Biochemist: This site lies mostly on beta strands, where greasy valine, isoleucine and methionine side chains sit among lysines, an arginine and polar groups. A binder has to cover the former without stranding the latter away from water. The target is elongation factor P from Ruegeria, possibly just one domain, and the binder is a nanobody.

Target: MLLQRLSLIAVSTLAPLASHATSALEVDEFTVNCVSELDGSTVTLARTAGTDKGHITTPTIEGEADIYPAGESMTYVLIKDETVVTFVMNYESLKYNMMVKSTTQTHDRGTCTQS

Starting nanobody: QVQLQESGGGLVQAGGSLRLSCAASGNLAFGAFEGWYRQAPGKEREFVASIFLEDITFYADSVKGRFTISRDNAKNTVYLQMNSLKPEDTAVYYCAVDSLDVDSEEDDLAYWGQGTQVTVSS

This is the structural model for those sequences.
Amino acid sequence: MLLQRLSLIAVSTLAPLASHATSALEVDEFTVNCVSELDGSTVTLARTAGTDKGHITTPTIEGEADIYPAGESMTYVLIKDETVVTFVMNYESLKYNMMVKSTTQTHDRGTCTQS
Amino acid sequence: QVQLQESGGGLVQAGGSLRLSCAASGNLAFGAFEGWYRQAPGKEREFVASIFLEDITFYADSVKGRFTISRDNAKNTVYLQMNSLKPEDTAVYYCAVDSLDVDSEEDDLAYWGQGTQVTVSS
Repeated sequence: MLLQRLSLIAVSTLAPLASHATSALEVDEFTVNCVSELDGSTVTLARTAGTDKGHITTPTIEGEADIYPAGESMTYVLIKDETVVTFVMNYESLKYNMMVKSTTQTHDRGTCTQS
Repeated sequence: QVQLQESGGGLVQAGGSLRLSCAASGNLAFGAFEGWYRQAPGKEREFVASIFLEDITFYADSVKGRFTISRDNAKNTVYLQMNSLKPEDTAVYYCAVDSLDVDSEEDDLAYWGQGTQVTVSS
């Protein structure tokens, strides 16, 4: 009885505040905040540790992204409303490059901070 | 470094078909966009079609339903199948690869082919 209540509370209601308190199924959200060197706009990325899914938020579009790690780089791909956002970041340099592609394309670059 | 070589252009009657090929030499970075653009005389270059991760495709409204982009990874080649061609499809067609390199400081990350002429006679 007590274990059932504790299970439900510890697993399903855990906010990032209690990242260490969960059971053996501990999952941390990895958050990256980035600032464009071109216009000062922001891009925010989140990833649940141990998954290939995350979330990307740009000034114009947001949604669930697929994540493709490669060495010291990470690529987020969001496909939404006939638009593809490709975001690449190097974890060592904390630089990023991003492209927003539809029938037109724009590029962005800047620097990120991990939280 | 990527080099792109287009082929398959030519003269065709309206309603006909052509298939363009773009062979890439060198290694493409993961997540590269491969695509086709065209430029008619006196006009700006315009997007035609692109492919991402082998099966995610985008088309300009003017070609949807008539053109199909595809990729053969074994040959490192992108194709543009053009059906139901119209005189307004007449242009030089360019293959392009837009590849993000996180360490690049260049504003334009695209590699371009030299172009192949497509002429559609009425």

Structural biologist: The structures are all predicted, and changes in binding come from a model's assessment of those interfaces rather than from measurement. Numbering is sequential along each chain, not by an antibody scheme. At the outset, the nanobody's CDR1 and CDR2 loops rest on the target's Tyr68, Val77, Ile79, Val84 and Met99, while CDR3 runs past the target's Val88 and Asn97.

Biochemist: In the nanobody's CDR3, does changing glutamate 105 to aspartate, glutamate 106 to tryptophan and aspartate 107 to arginine strengthen binding?

Structural biologist: No, predicted binding stays about the same. Salt bridges from Glu105 to the target's Lys95 and from Asp107 to its Arg109 disappear, while Trp106 lies against that arginine. Either the new packing compensates or those bridges are worth little. The starting sequence remains the working design.

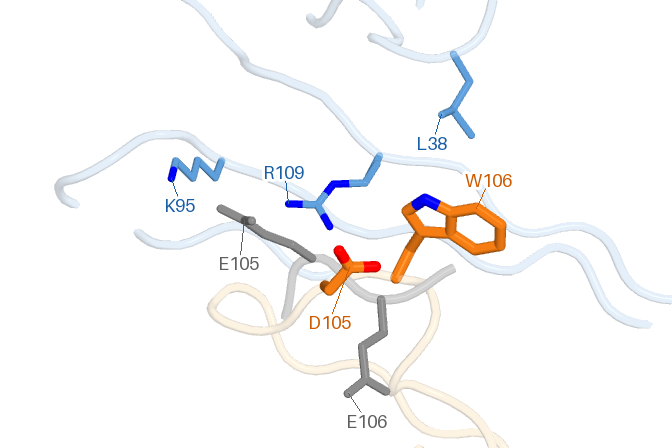
Glutamate 106 to tryptophan and glutamate 105 to aspartate near the target's Lys95 and Arg109, with old side chains gray, new ones orange and target residues blue. Here and below, any dashes link polar atoms that lie close in one sampled model; the text follows the consensus of the predictions, so the two can differ.

Biochemist: Should leucine 109 to tyrosine, also in CDR3, be considered a downgrade?

Structural biologist: No, it is modelled as essentially a lateral move and is not kept. Leucine only grazes the target's Asn97 and His107, whereas the ring rests on its His107 and Arg109. Contacts elsewhere come and go, with no clear net benefit.

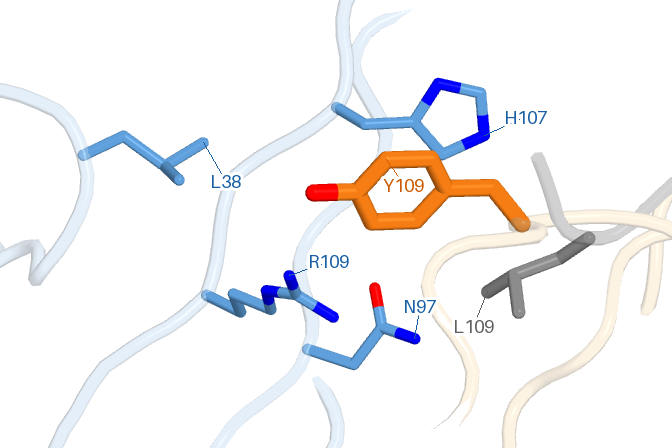
Leucine 109 to tyrosine beside the target's Asn97, His107 and Arg109.

Biochemist: What happens to binding with phenylalanine 33 to leucine in CDR1, plus valine 102 to leucine and leucine 109 to tyrosine in CDR3?

Structural biologist: It is predicted to rise greatly, and this becomes the working design. Leu33 keeps the target's Met99 and Lys101 and trades Val84 for Gln105. Tyr109 meets the target's Asn97 and His107. Leu102 actually gives up valine's packing around the target's Val88 and its backbone hydrogen bond to Asn97. The contacts do not readily explain the gain, and no single mutation can take the credit.

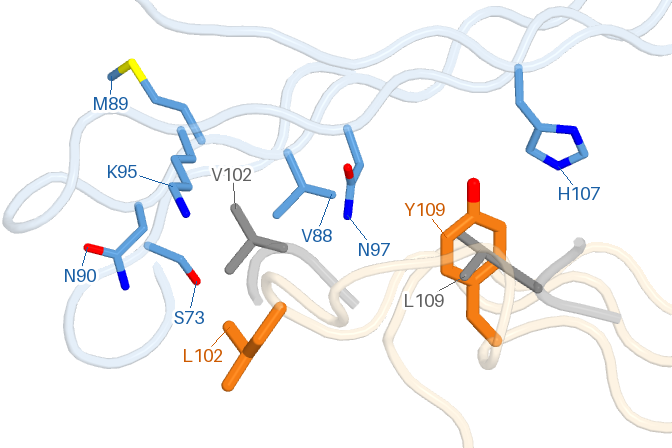
Valine 102 to leucine and leucine 109 to tyrosine, with the target's Val88, Asn97 and His107.

Biochemist: Does phenylalanine 52 to glycine, in CDR2, make the association less stable?

Structural biologist: Yes, far less stable in the model. The ring covers the target's Val77 and Val84; glycine makes no lasting contact, and the nanobody shifts. That hydrophobic cover probably helps anchor it.

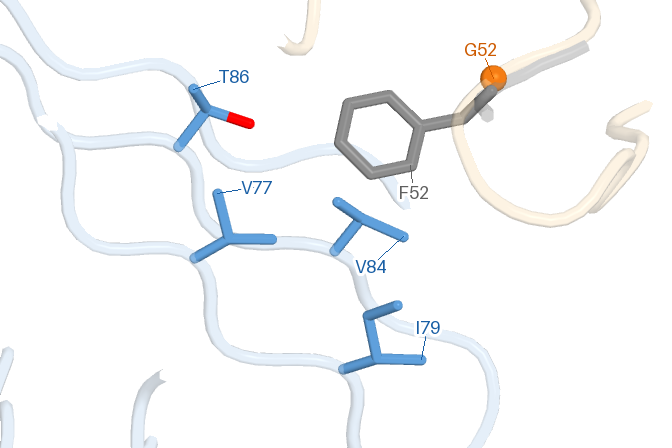
Phenylalanine 52 to glycine over the target's Val77, Ile79 and Val84.

Biochemist: Do leucine 33 to glutamine, leucine 100 to arginine and leucine 102 to glutamate together strengthen binding?

Structural biologist: No, predicted binding gets much weaker, and no reliable placement emerges. In the working design, Leu33 and CDR3's Leu100 both touch the target's Met99, and Leu100 also covers its Val88. Polar or charged groups would be costly to bury there, though I cannot apportion the blame.

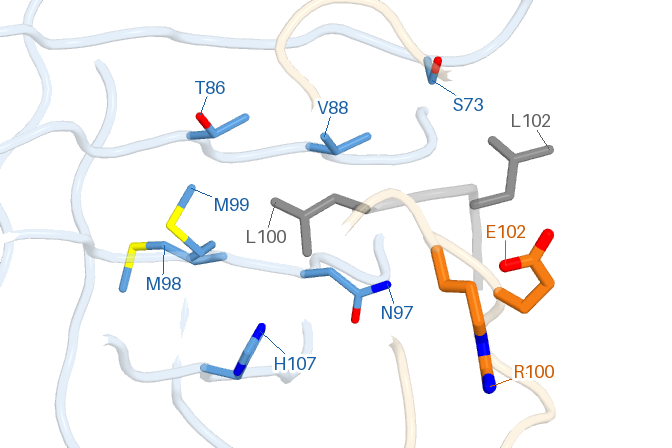
Leucine 100 to arginine and leucine 102 to glutamate, laid onto the earlier pose near the target's Val88, Asn97 and Met99.

Biochemist: Is the variant with phenylalanine 52 to tyrosine, leucine 100 to tyrosine and aspartate 107 to serine a downgrade?

Structural biologist: Yes, a large predicted downgrade, again with no trustworthy arrangement. The tyrosines bring hydroxyls and extra bulk to positions facing the target's valines, and serine cannot form aspartate's salt bridge to the target's Arg109. Any of these could contribute.

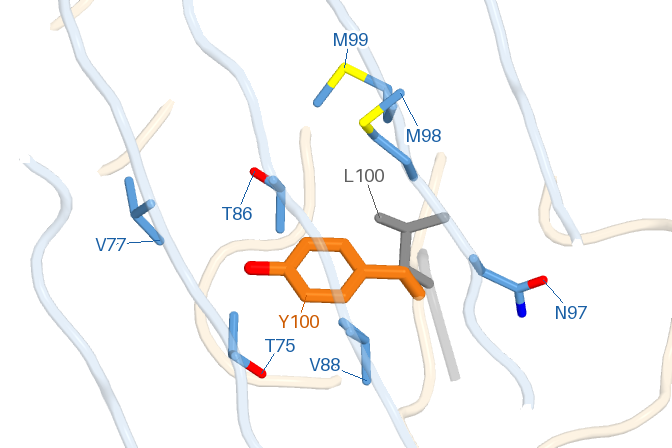
Leucine 100 to tyrosine, laid onto the earlier pose near the target's Thr86, Val88 and Met99.

Biochemist: What happens to binding with glycine 31 to leucine, in CDR1?

Structural biologist: It likely stays put, so glycine is retained. Glycine just brushes the target's Thr86, while leucine reaches its Tyr68, Thr75 and Val77. The nanobody's Leu33 slips off the target's Gln105, however. There seems to be room here, but little reward for filling it.

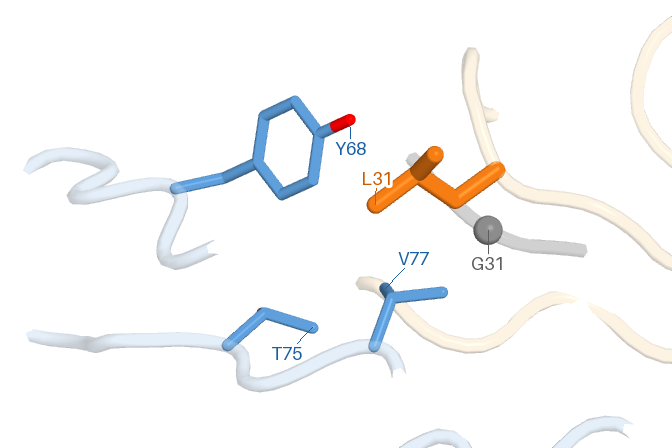
Glycine 31 to leucine beside the target's Tyr68, Thr75 and Val77.

Biochemist: Does leucine 100 to tryptophan make the association less stable?

Structural biologist: Yes, the modelled association is less stable. Tryptophan keeps the target's Val88, Asn97, Met98 and Met99, but exchanges Thr86 for His107. The broad, rigid ring presumably fits this spot less well than a compact aliphatic side chain.

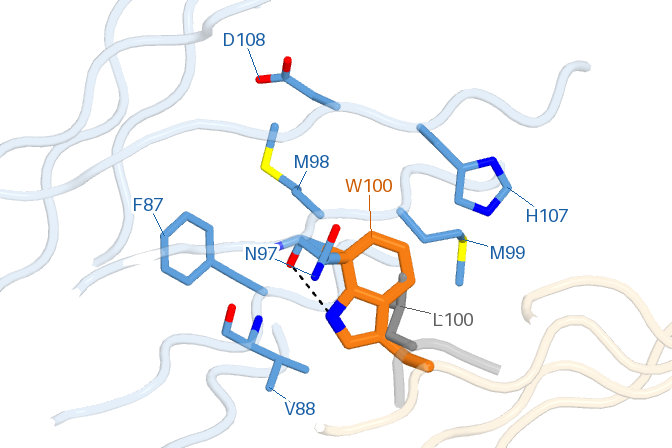
Leucine 100 to tryptophan among the target's Val88, Asn97, Met99 and His107.

Biochemist: Do serine 50 to valine and isoleucine 56 to leucine in CDR2, with aspartate 103 to leucine in CDR3, strengthen binding?

Structural biologist: No, binding is predicted to weaken. The nanobody shifts, position 56 moves from the target's Ile79 to its Tyr68, and Leu33 loses the target's Met99 and Lys101. Neither Val50 nor Leu103 finds a steady partner, so their added hydrophobicity appears wasted.

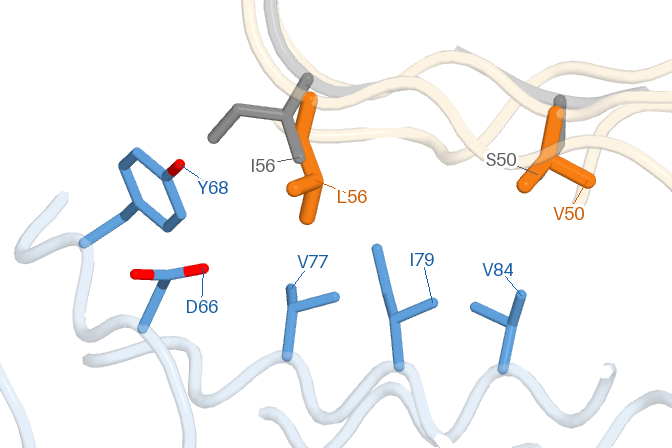
Isoleucine 56 to leucine and serine 50 to valine, with the old binder laid onto the new pose near the target's Tyr68, Ile79 and Val84.

Biochemist: Should phenylalanine 58 to leucine, in CDR2, count as a downgrade?

Structural biologist: Yes, a large one by prediction. The ring spans the target's Val84, Lys101 and Ser102, and with leucine the model cannot place the nanobody with confidence. A flat aromatic face may be needed to cover both the valine and the lysine's hydrocarbon stem.

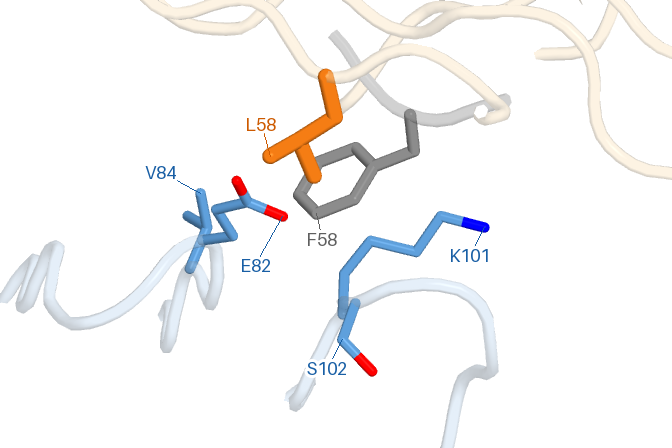
Phenylalanine 58 to leucine beside the target's Val84, Lys101 and Ser102.

Biochemist: What happens with leucine 33 to alanine, leucine 53 to tryptophan in CDR2 and serine 99 to asparagine in CDR3?

Structural biologist: Binding likely drops sharply, and the pose becomes uncertain. Leu53 only skims the target's Ile79 and Ser99 has no regular partner, so the clearest loss is Leu33's packing. The bulky tryptophan could also interfere.

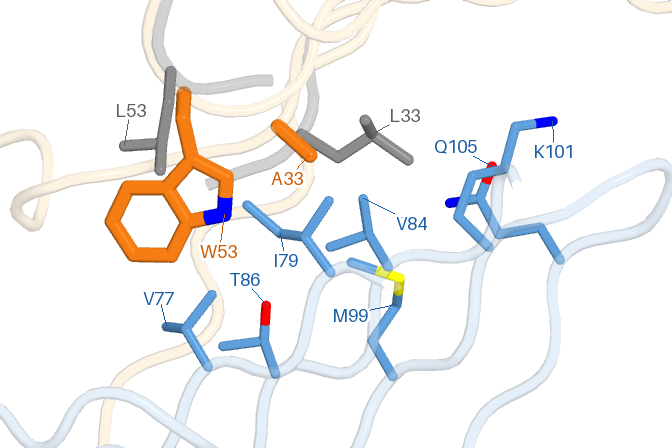
Leucine 53 to tryptophan and leucine 33 to alanine, laid onto the earlier pose near the target's Ile79, Met99 and Lys101.

Biochemist: Does leucine 33 to alanine alone make the association less stable?

Structural biologist: Yes, much less stable in the prediction, with no dependable pose, so this mutation is damaging by itself. A methyl group is probably too short to cover the target's Met99, Lys101 and Gln105 as leucine does.

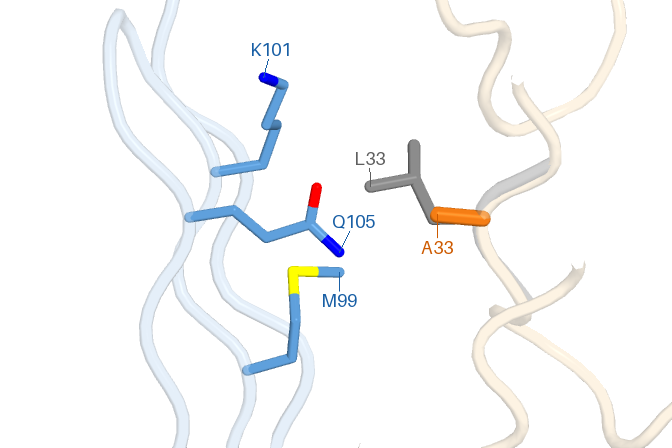
Leucine 33 to alanine, laid onto the earlier pose by the target's Met99, Lys101 and Gln105.

Biochemist: Does leucine 100 to isoleucine strengthen binding?

Structural biologist: No, computed binding is about the same, and leucine stays. Isoleucine touches the same target residues, including Thr86, Val88 and Met99. Considering tryptophan too, size seems to matter more here than branching.

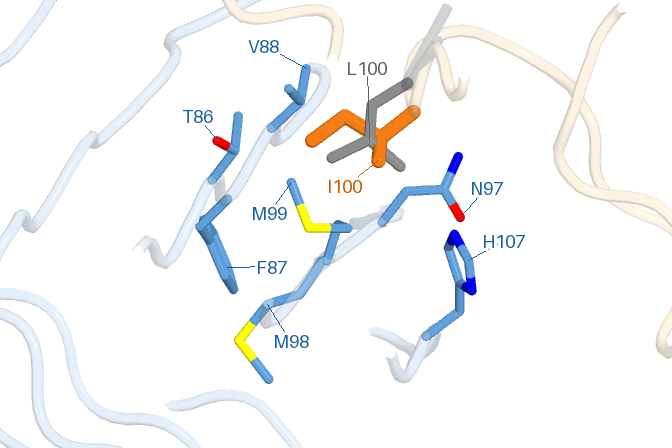
Leucine 100 to isoleucine among the target's Thr86, Val88 and Met99.

Biochemist: Is phenylalanine 30 to tyrosine in CDR1, with aspartate 103 to valine and tyrosine 109 to leucine, a downgrade?

Structural biologist: No, the prediction is a lateral move, and the working design stands. Tyr30 keeps the ring contact with the target's Tyr68, adds a hydrogen bond to it and reaches Val77. Val103 finds no partner, and Leu109 retains only a glancing touch on the target's His107. Gains and losses may cancel.

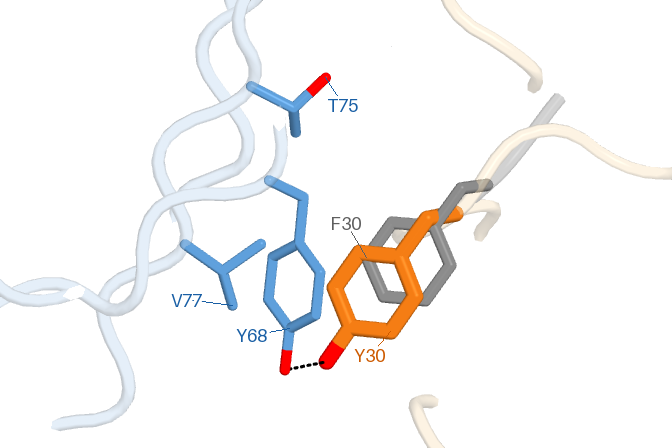
Phenylalanine 30 to tyrosine beside the target's Tyr68, Thr75 and Val77.

Biochemist: What happens to binding with leucine 102 to proline?

Structural biologist: It likely goes up, and proline joins the working design. Leucine hardly reaches the target's Ser73 and Asn97, whereas proline nestles against its Val88, Asn90, Lys95 and Tyr96. The ring also restricts the backbone, which may steady CDR3. Leu100 loses some packing, but Phe52 gains the target's Met99, Ile56 gains its Val84, and Gly31's backbone hydrogen-bonds to its Thr86.

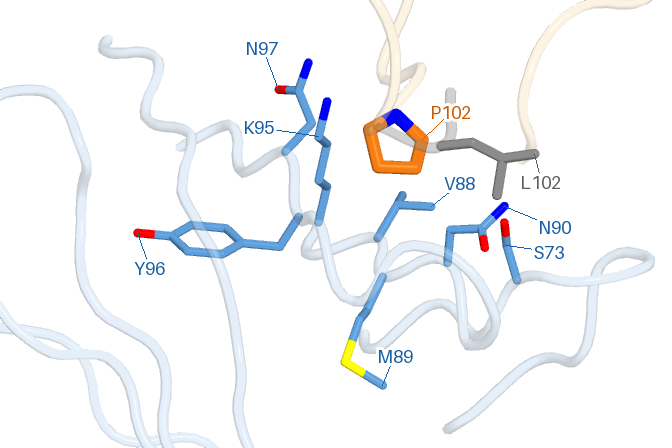
Leucine 102 to proline, with the old binder laid onto the new pose by the target's Val88, Asn90, Lys95 and Tyr96.

Biochemist: Does phenylalanine 30 to isoleucine make the association less stable?

Structural biologist: Yes, it is predicted to be far less stable. Isoleucine still touches the target's Tyr68, but the nanobody loses its links from Gly31 to Thr86, Leu33 to Gln105 and Phe52 to Met99. An aromatic ring, which tyrosine preserves, may be what seats CDR1 properly.

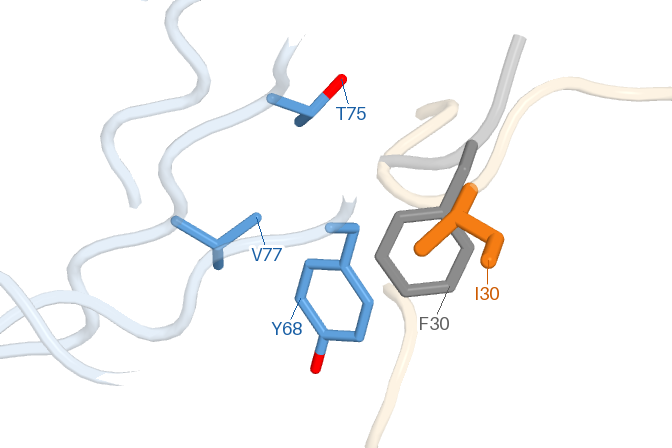
Phenylalanine 30 to isoleucine beside the target's Tyr68, Thr75 and Val77.

Biochemist: Does glutamate 54 to valine, in CDR2, strengthen binding?

Structural biologist: No, modelled binding gets much weaker. Glutamate has no steady contact, and valine merely grazes the target's Tyr68, Val77 and Ile79. Despite some new packing elsewhere, hydrogen bonds from Gly31 to the target's Thr86 and from framework Tyr37 to its Gln105 vanish. The effect looks indirect, and the local contacts do not explain its size.

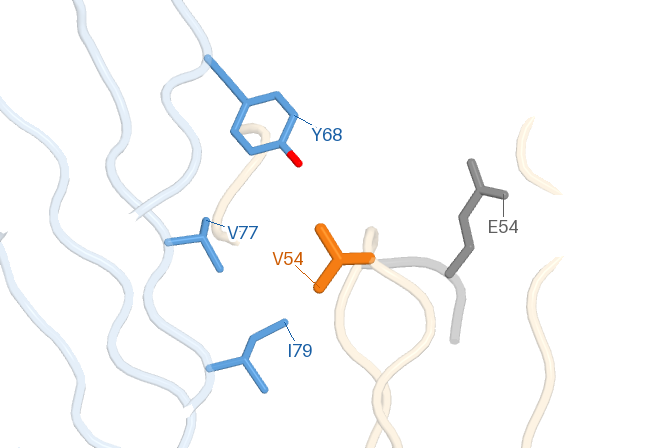
Glutamate 54 to valine, with the old binder laid onto the new pose near the target's Tyr68, Val77 and Ile79.

Biochemist: Should phenylalanine 52 to leucine be considered a downgrade?

Structural biologist: Yes, a large predicted downgrade. Phenylalanine now covers the target's Val77, Ile79, Val84 and Met99, while leucine makes only faint contacts. Leu33 also loses the target's Lys101 and Gln105. As with glycine, the smaller residue apparently leaves this patch underfilled.

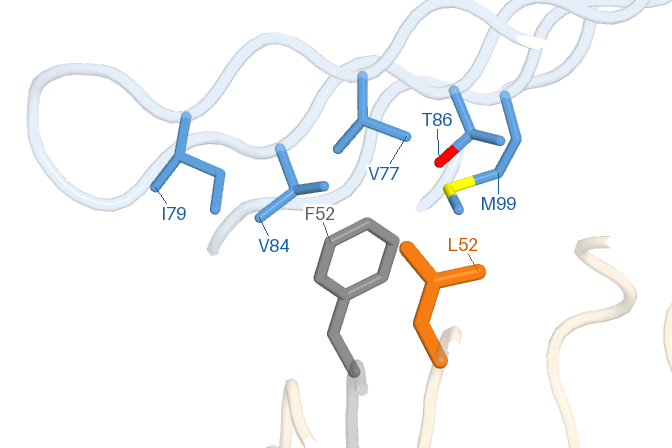
Phenylalanine 52 to leucine over the target's Val77, Ile79, Val84 and Met99.

Biochemist: Which design comes out best overall?

Structural biologist: The one carrying phenylalanine 33 to leucine, valine 102 to proline and leucine 109 to tyrosine. It is predicted to bind far better than the start, with a confidently modelled interface.

Final nanobody: QVQLQESGGGLVQAGGSLRLSCAASGNLAFGALEGWYRQAPGKEREFVASIFLEDITFYADSVKGRFTISRDNAKNTVYLQMNSLKPEDTAVYYCAVDSLDPDSEEDDYAYWGQGTQVTVSS

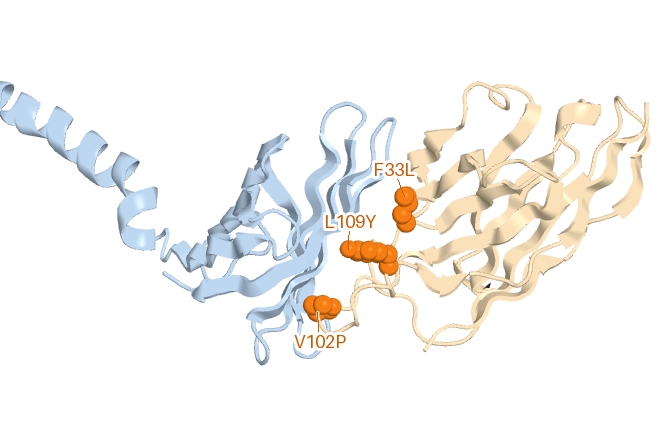
The whole final complex, with the target pale blue, the nanobody pale orange and side chains that differ from the start as orange spheres.

Biochemist: So what does this target want from a binder?

Structural biologist: The predictions favor closely fitted hydrophobic cover. That means phenylalanines at nanobody positions 52 and 58 over the target's Val84 and its neighbors, an aromatic ring at 30 against its Tyr68, and leucine at 33 against its Met99 and Lys101. In CDR3 they favor a leucine-sized aliphatic residue at 100 and proline at 102, both by the target's Val88. Hydrogen bonds to the target's Thr86, Asn97 and Gln105 accompany this packing, while nanobody positions 105 to 107 and 109 seem more forgiving.

They disfavor shrinking the side chains at 30, 33, 52 or 58, putting tryptophan at 100, or replacing Glu54 with valine. Charged residues at 100 and 102 look risky too, though they appear only in combination.